# A nanobody against the UPF0250 protein DKW60_18310

The starting design is a 121-residue nanobody modelled against the strands and an adjoining helix of its target, the UPF0250 protein DKW60_18310 from Pseudomonadota.

Target: MSEEQESLIDFPCDFMIKAMGKTDSDFHQNVVEIGHRHDPKFDVTRIVARESKNGTYTSLSVTVYAESKPHLDKIYQDLFDNEHVLWAL

Starting nanobody: QVQLVESGGGSVQAGGSLRLSCAASGYTSSIKYVAWFRQAPGKGDERVAVIDTANGRTNYADSVKGRFTISQDNAKNTVYLQMNSLKPEDTALYYCASAQLDSYGEPLMNWGQGTQVTVSS

Structure prediction before any mutation:
Amino acid sequence: MSEEQESLIDFPCDFMIKAMGKTDSDFHQNVVEIGHRHDPKFDVTRIVARESKNGTYTSLSVTVYAESKPHLDKIYQDLFDNEHVLWAL
Amino acid sequence: QVQLVESGGGSVQAGGSLRLSCAASGYTSSIKYVAWFRQAPGKGDERVAVIDTANGRTNYADSVKGRFTISQDNAKNTVYLQMNSLKPEDTALYYCASAQLDSYGEPLMNWGQGTQVTVSS
Repeated sequence: MSEEQESLIDFPCDFMIKAMGKTDSDFHQNVVEIGHRHDPKFDVTRIVARESKNGTYTSLSVTVYAESKPHLDKIYQDLFDNEHVLWAL
Repeated sequence: QVQLVESGGGSVQAGGSLRLSCAASGYTSSIKYVAWFRQAPGKGDERVAVIDTANGRTNYADSVKGRFTISQDNAKNTVYLQMNSLKPEDTALYYCASAQLDSYGEPLMNWGQGTQVTVSS
């Protein structure tokens, strides 16, 4: 039996965020910039893009090196605050 | 698995107010975000407002900041859009969407059918 409340995530780790935005926008470029801001090893190889079936929206699977829960939360906050990011899951 | 039903649309004179409701049913406990979109005749979709259902954070399109407010009532699984100081330019089909991860960790979006808002001079 655990002696302390268990964390669901063991930091540091590579963490995948699923972001969504409009295909014909600065969405991809803004996600890259947020990734670079928070992960010095971040580059475009850590992003996998997939369009919706209508092509209107793009989903980005974005892998970031997260050092802690507050670090990951700040990445999510920057994504949420970005006008080109519909949401980050 | 998730169904979204909008209500509260109608006709109103410029300067008026309306409150839209987006009621969610089905497998709602994993919904992370709800957003309102609008589509005016001959125009593309515009995201008007979004709410993070866990922490209540919101964001708005510049065109509606200060006039529209998104809010939630988790007990009713309902998200609202309070629209004040309405302008003819706000005339559109308003619909809500939700976002969550499915059991495989992939994005799953759900869309409502929409409710018409018409603002006349």

Numbering runs sequentially along each chain, without an antibody scheme. CDR1 lies against target F80 and the chain's end, W87 to L89. CDR2 meets the target helix at Q77 and F80, while CDR3 covers target K18, M20, R50, W87 and L89. The framework reaches target K22, Y57, V85 and L86.

All structures, and every change's effect on binding, are computed rather than measured. Each trial alters the best nanobody so far, called the baseline, and is compared with it.

## 1. A97L

A97, at the base of CDR3, only grazes target W87. With leucine there, predicted affinity falls sharply, and the change is dropped. No reliable binding pose emerges, possibly because the larger side chain has no room beside the tryptophan.

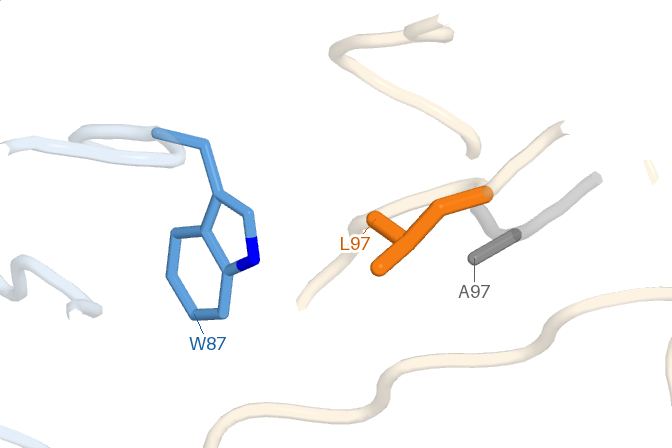
A97L beside target W87, with the old side chain gray, the new one orange and the target blue. The close-ups each come from a single predicted structure, whose polar contacts are dashed; the text goes by what most predictions agree on, which may be fewer bonds.

## 2. R57L and N59S

In CDR2, R57 rests on target Q77 and F80, and N59 hydrogen-bonds to the F80 backbone. The pair is predicted to be very harmful and is discarded. The complex cannot be modelled with confidence. Altering both residues may leave the target helix poorly held.

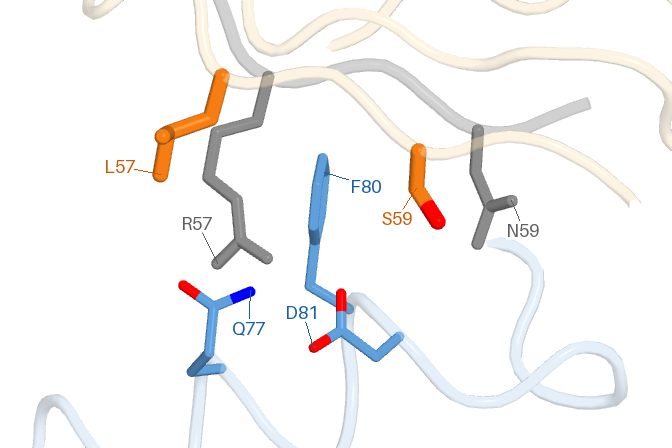
R57L and N59S near target Q77, F80 and D81.

## 3. E106Q

E106 in CDR3 forms salt bridges with target K18 and R50. Removing its charge is predicted to be harmless, and the baseline stays. Q106 only brushes target K18, while binder D45 gains a hydrogen bond to target Y57. The bridges may be worth little once competition from water is counted.

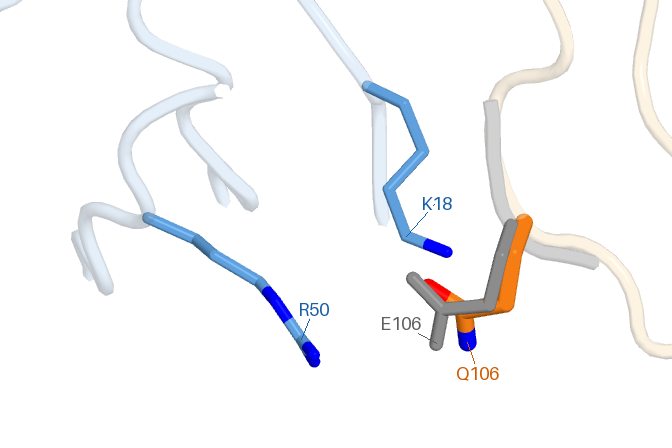
E106Q with target K18 and R50.

## 4. P107I

P107 in CDR3 sits against target K18 and M20. Predicted affinity rises with isoleucine, which joins the baseline. I107 keeps those contacts and adds target A19 and L89. Binder F37 reaches target W87, though G105 loses its backbone hydrogen bond to target K18. Broader nonpolar coverage of the strands probably outweighs that loss.

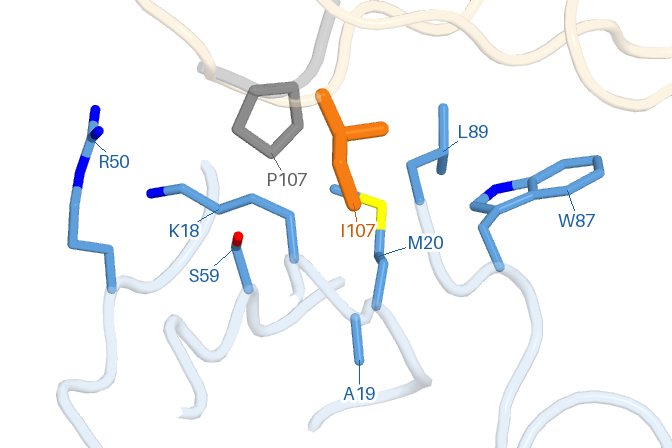
P107I among target residues including K18, A19, M20 and L89.

## 5. D52S and A99L

In the baseline, D52 of CDR2 lightly touches target F80, and A99 of CDR3 lies against target W87. Predicted affinity falls steeply, so neither change is kept. There is no trustworthy pose to inspect. Leucine may crowd the tryptophan, but its effect cannot be separated from that of D52S.

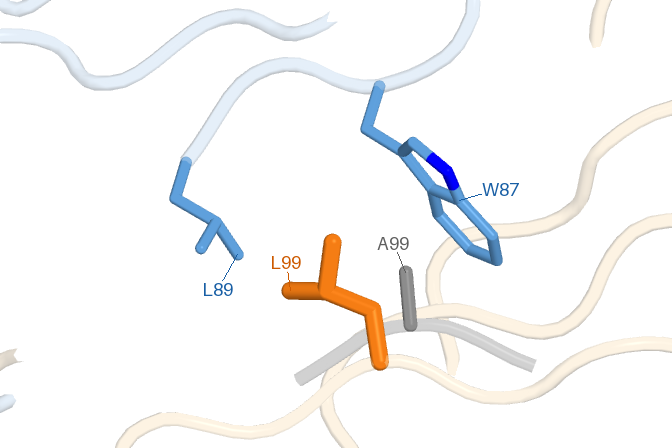
A99L beside target W87 and L89.

## 6. R57L and N59Y

Binder R57 hydrogen-bonds to target Q77, binder N59 to the target F80 backbone, and both lean on F80. Predicted affinity holds about level, leaving the baseline unchanged. L57 makes no lasting contact, but Y59 covers target Q77 and F80, and binder R47 also engages F80. Since the same leucine fares badly with serine in trial 2, the tyrosine ring probably replaces the arginine's packing.

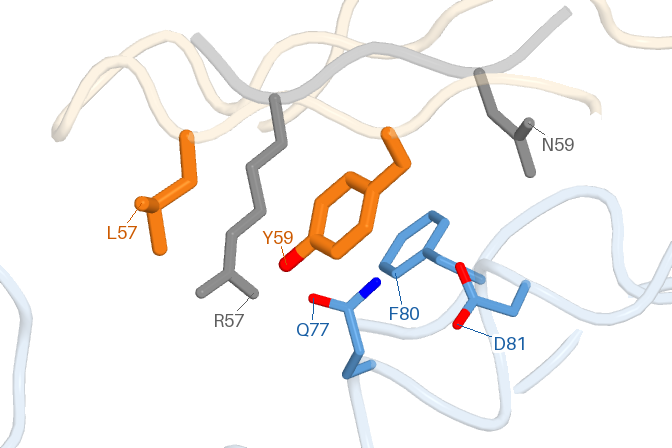
N59Y and R57L near target Q77, F80 and D81.

## 7. K32N and Y33F

In CDR1, K32 touches target L89, while Y33 contacts target F80, W87, A88 and L89 and hydrogen-bonds to the A88 backbone. The pair is predicted to be neutral and is not adopted. N32 still meets target L89. F33 loses target A88 but keeps the rest, and binder R57 stops packing against target Q77. The tyrosine hydroxyl appears dispensable here.

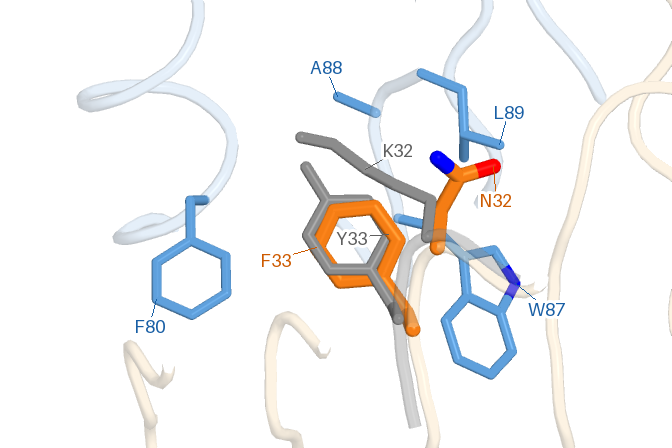
Y33F and K32N with target F80, W87, A88 and L89.

## 8. V34M and T53I

Neither V34 in CDR1 nor T53 in CDR2 has a consistent contact with the target. Together the changes are predicted to be helpful, and both enter the baseline. The new residues also stay off the target, although binder I107 now reaches target W87. The contacts do not clearly explain the gain, which may come from altered support for the loops.

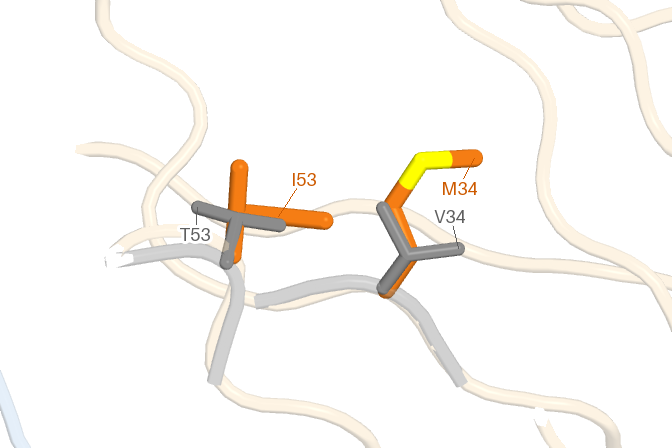
V34M and T53I, with no target residue close enough to draw.

## 9. R57V

Binder R57 lies along target Q77 and F80, hydrogen-bonding to Q77. Valine brings a large fall in predicted affinity and is rejected. V57 is out of contact, and although polar contacts form elsewhere, binder Y33 and R47 lose packing against target A88 and L86 respectively. Valine is probably too short to reach the helix.

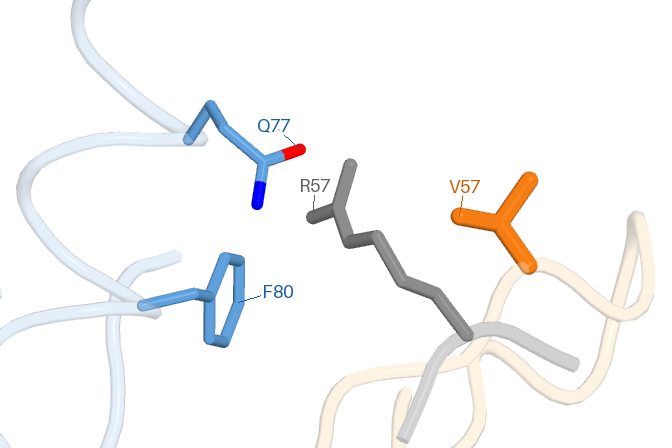
R57V near target Q77 and F80.

## 10. V50F and R57M

V50 in CDR2 touches target F80, while R57 spans target Q77 and F80. Predicted affinity falls, and the baseline stands. F50 still meets target F80, but M57 finds no stable partner, and the packing lost in trial 9 is lost again. Removing the arginine may cause that shared pattern, though the added ring could also cost something.

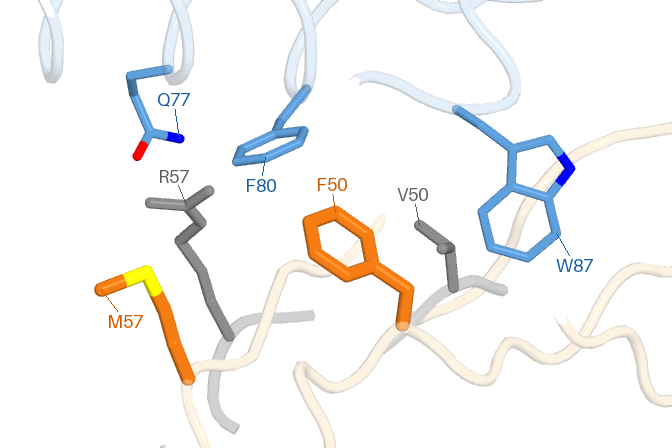
R57M and V50F with target Q77, F80 and W87.

## 11. L101R

L101 in CDR3 rests against target K18 and L89. Arginine is predicted to be harmful, so leucine stays. R101 retains both contacts and even adds a hydrogen bond to the target L89 backbone. Placing a large polar, positively charged group beside the target's lysine may cost more than the bond returns.

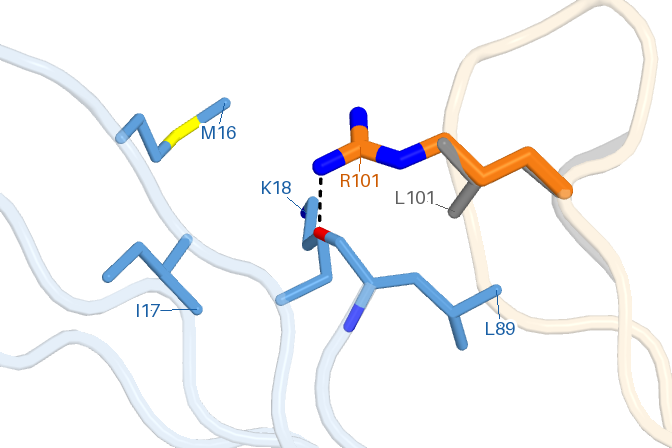
L101R beside target M16, I17, K18 and L89.

## 12. L101Y and M109Q

Binder L101 contacts target K18 and L89, and binder M109 nestles among target M20, Y57 and W87. The pair lowers predicted affinity and is set aside. Both new residues keep their neighbours, with Y101 hydrogen-bonding to the target L89 backbone and Q109 to target W87. Binder R57 loses its bond to target Q77. These sites may prefer nonpolar side chains, although neither change is tested alone.

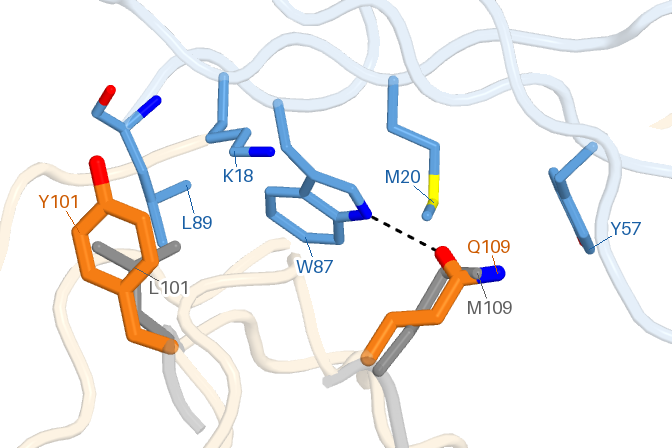
M109Q and L101Y with target K18, M20, Y57, W87 and L89.

## 13. Y33Q and G105Y

Binder Y33 lies against target F80 and W87 to L89, whereas G105 in CDR3 scarcely reaches target K18. Predicted affinity rises, and both changes are carried forward. Q33 preserves most of the packing and the hydrogen bond to the target A88 backbone. Y105 settles on target M16 and K18 and hydrogen-bonds to the M16 backbone. This added surface is a plausible reason, but the gain belongs to the pair.

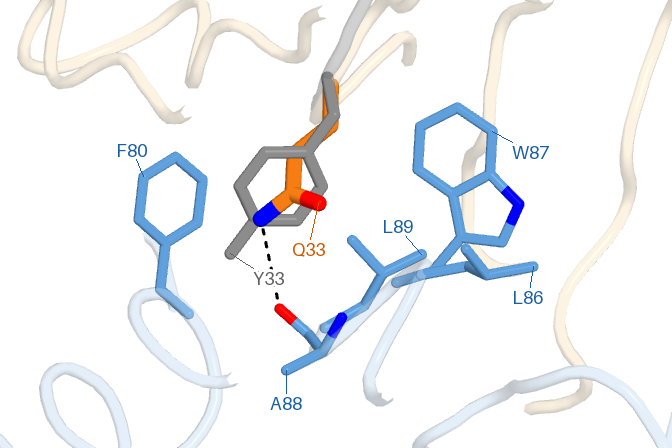
Y33Q among target F80, L86, W87, A88 and L89.

## 14. N59V and Y105V

Binder N59 now hydrogen-bonds to the backbone of target F80 and D81, and Y105 to that of target M16. Two valines are predicted to be very harmful, and the baseline is retained. V59 touches target F80 and D81, and V105 only target M16. Valine side chains cannot hydrogen-bond, and the loss of backbone bonds at both sites likely matters.

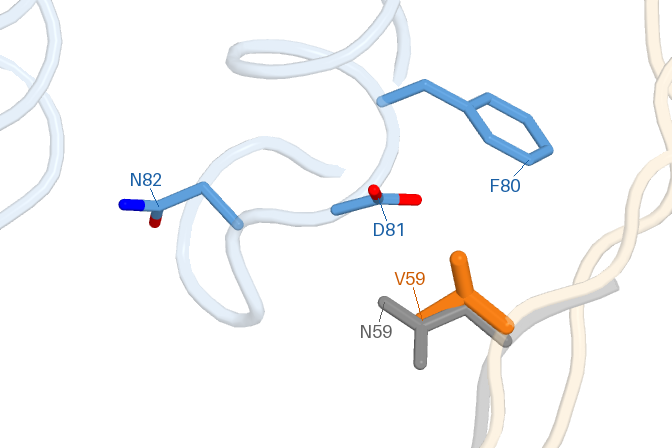
N59V beside target F80, D81 and N82.

## 15. V50F

Binder V50, which touches target F80, is now changed alone. Predicted affinity falls a long way, so valine remains. F50 reaches target W87 as well as F80, but binder Q33 and R57 both lose their packing on target F80. The ring seems to displace its own neighbours.

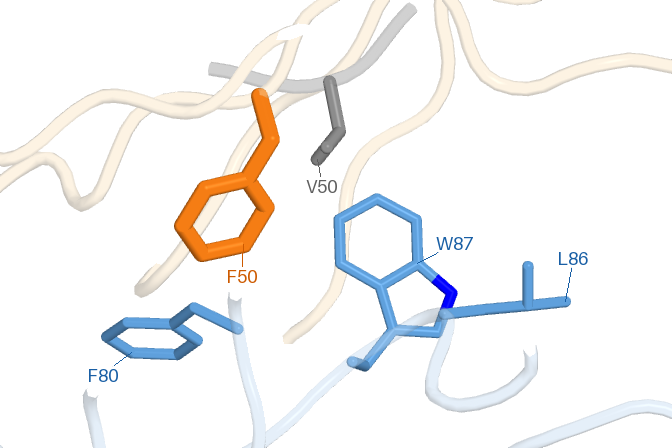
V50F with target F80, L86 and W87.

## 16. V50A and I107T

Binder V50 meets target F80, and I107 spans target K18, A19, M20, W87 and L89. Shrinking both causes a large fall in predicted affinity, and neither is kept. A50 still touches target F80, but T107 retains only target M20 and L89, and binder N59 loses its bond to the target F80 backbone. Thinner nonpolar packing at either site could be responsible.

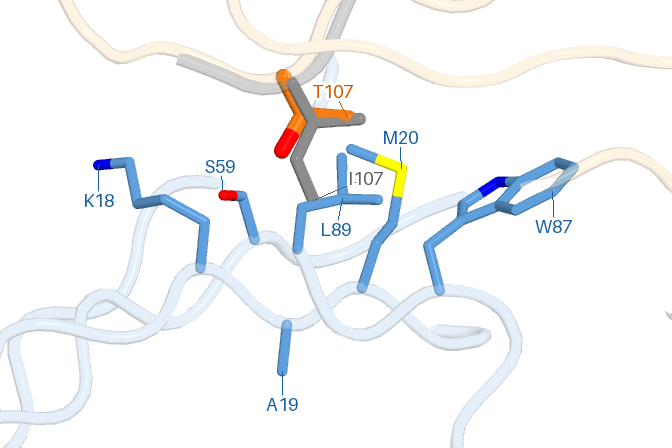
I107T among target residues including K18, A19, M20, W87 and L89.

## 17. A99D

Binder A99 sits against target W87. Aspartate is predicted to be strongly harmful and is discarded. D99 touches target W87 and L89, while binder Q33 and I107 lose contact with that leucine. A charge in this nonpolar spot is probably costly, as is the disturbed packing.

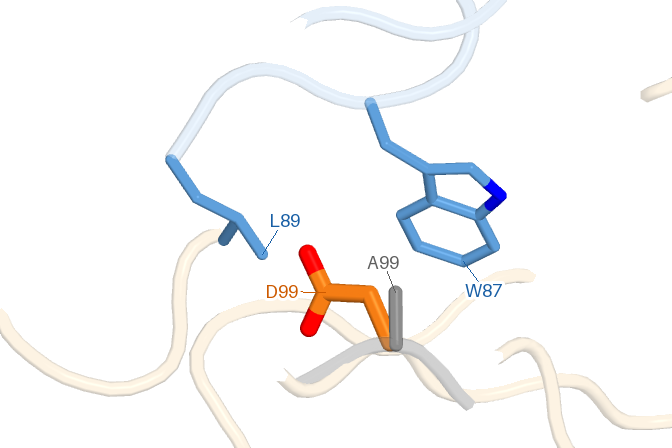
A99D beside target W87 and L89.

## 18. A99V

The same alanine against target W87 now becomes valine. Predicted affinity falls, though less than with aspartate, and alanine stays. V99 adds target L89, but binder F37 loses target L86 and I107 loses target W87. Even modest nonpolar bulk appears to crowd this position.

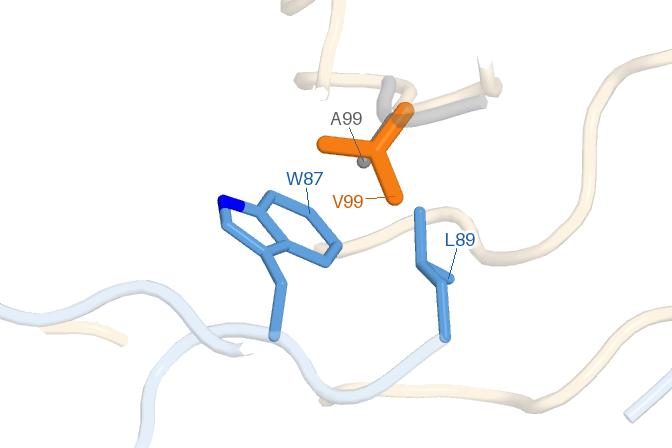
A99V beside target W87 and L89.

## The final design

The best design comes from trial 13 and carries Y33Q, V34M, T53I, G105Y and P107I. Its predicted affinity is far above that of the start, and its interface is modelled with confidence.

Final nanobody: QVQLVESGGGSVQAGGSLRLSCAASGYTSSIKQMAWFRQAPGKGDERVAVIDIANGRTNYADSVKGRFTISQDNAKNTVYLQMNSLKPEDTALYYCASAQLDSYYEILMNWGQGTQVTVSS

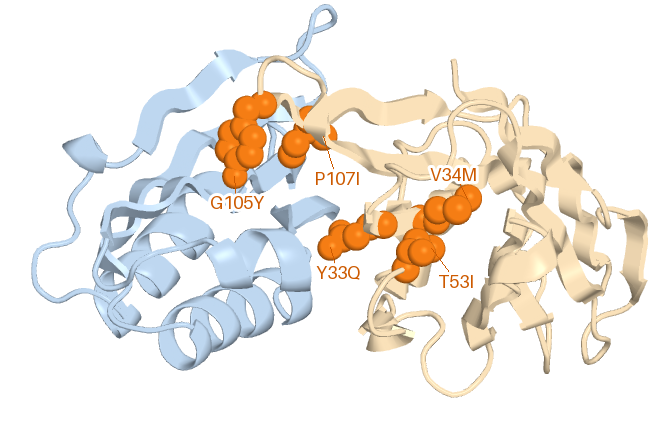
The whole final complex, with the target pale blue, the binder pale orange and the side chains that differ from the start as orange spheres.

## What the target wants from a binder

The predictions favor closely fitted nonpolar cover over target M20, W87 and L89, supplied by binder I107, L101 and M109. Beside target W87 they favor alanine at binder positions 97 and 99, and against target F80 a medium-sized valine at 50.

On the target helix, the favored arrangement is a long arginine at binder position 57 with a backbone-bonding asparagine at 59, although tyrosine at 59 appears able to cover for a lost arginine. Binder Q33 and Y105, favored as a pair, combine packing with hydrogen bonds to the target backbone. M34 and I53 are favored together without touching the target, while the charge of binder E106 seems optional.

The predictions argue against extra bulk at binder positions 50, 97 and 99, charge at 99 or 101, and shortening 57 without compensation. They also disfavor changes that win a new contact by displacing neighbours or by bringing polar groups into the nonpolar patch.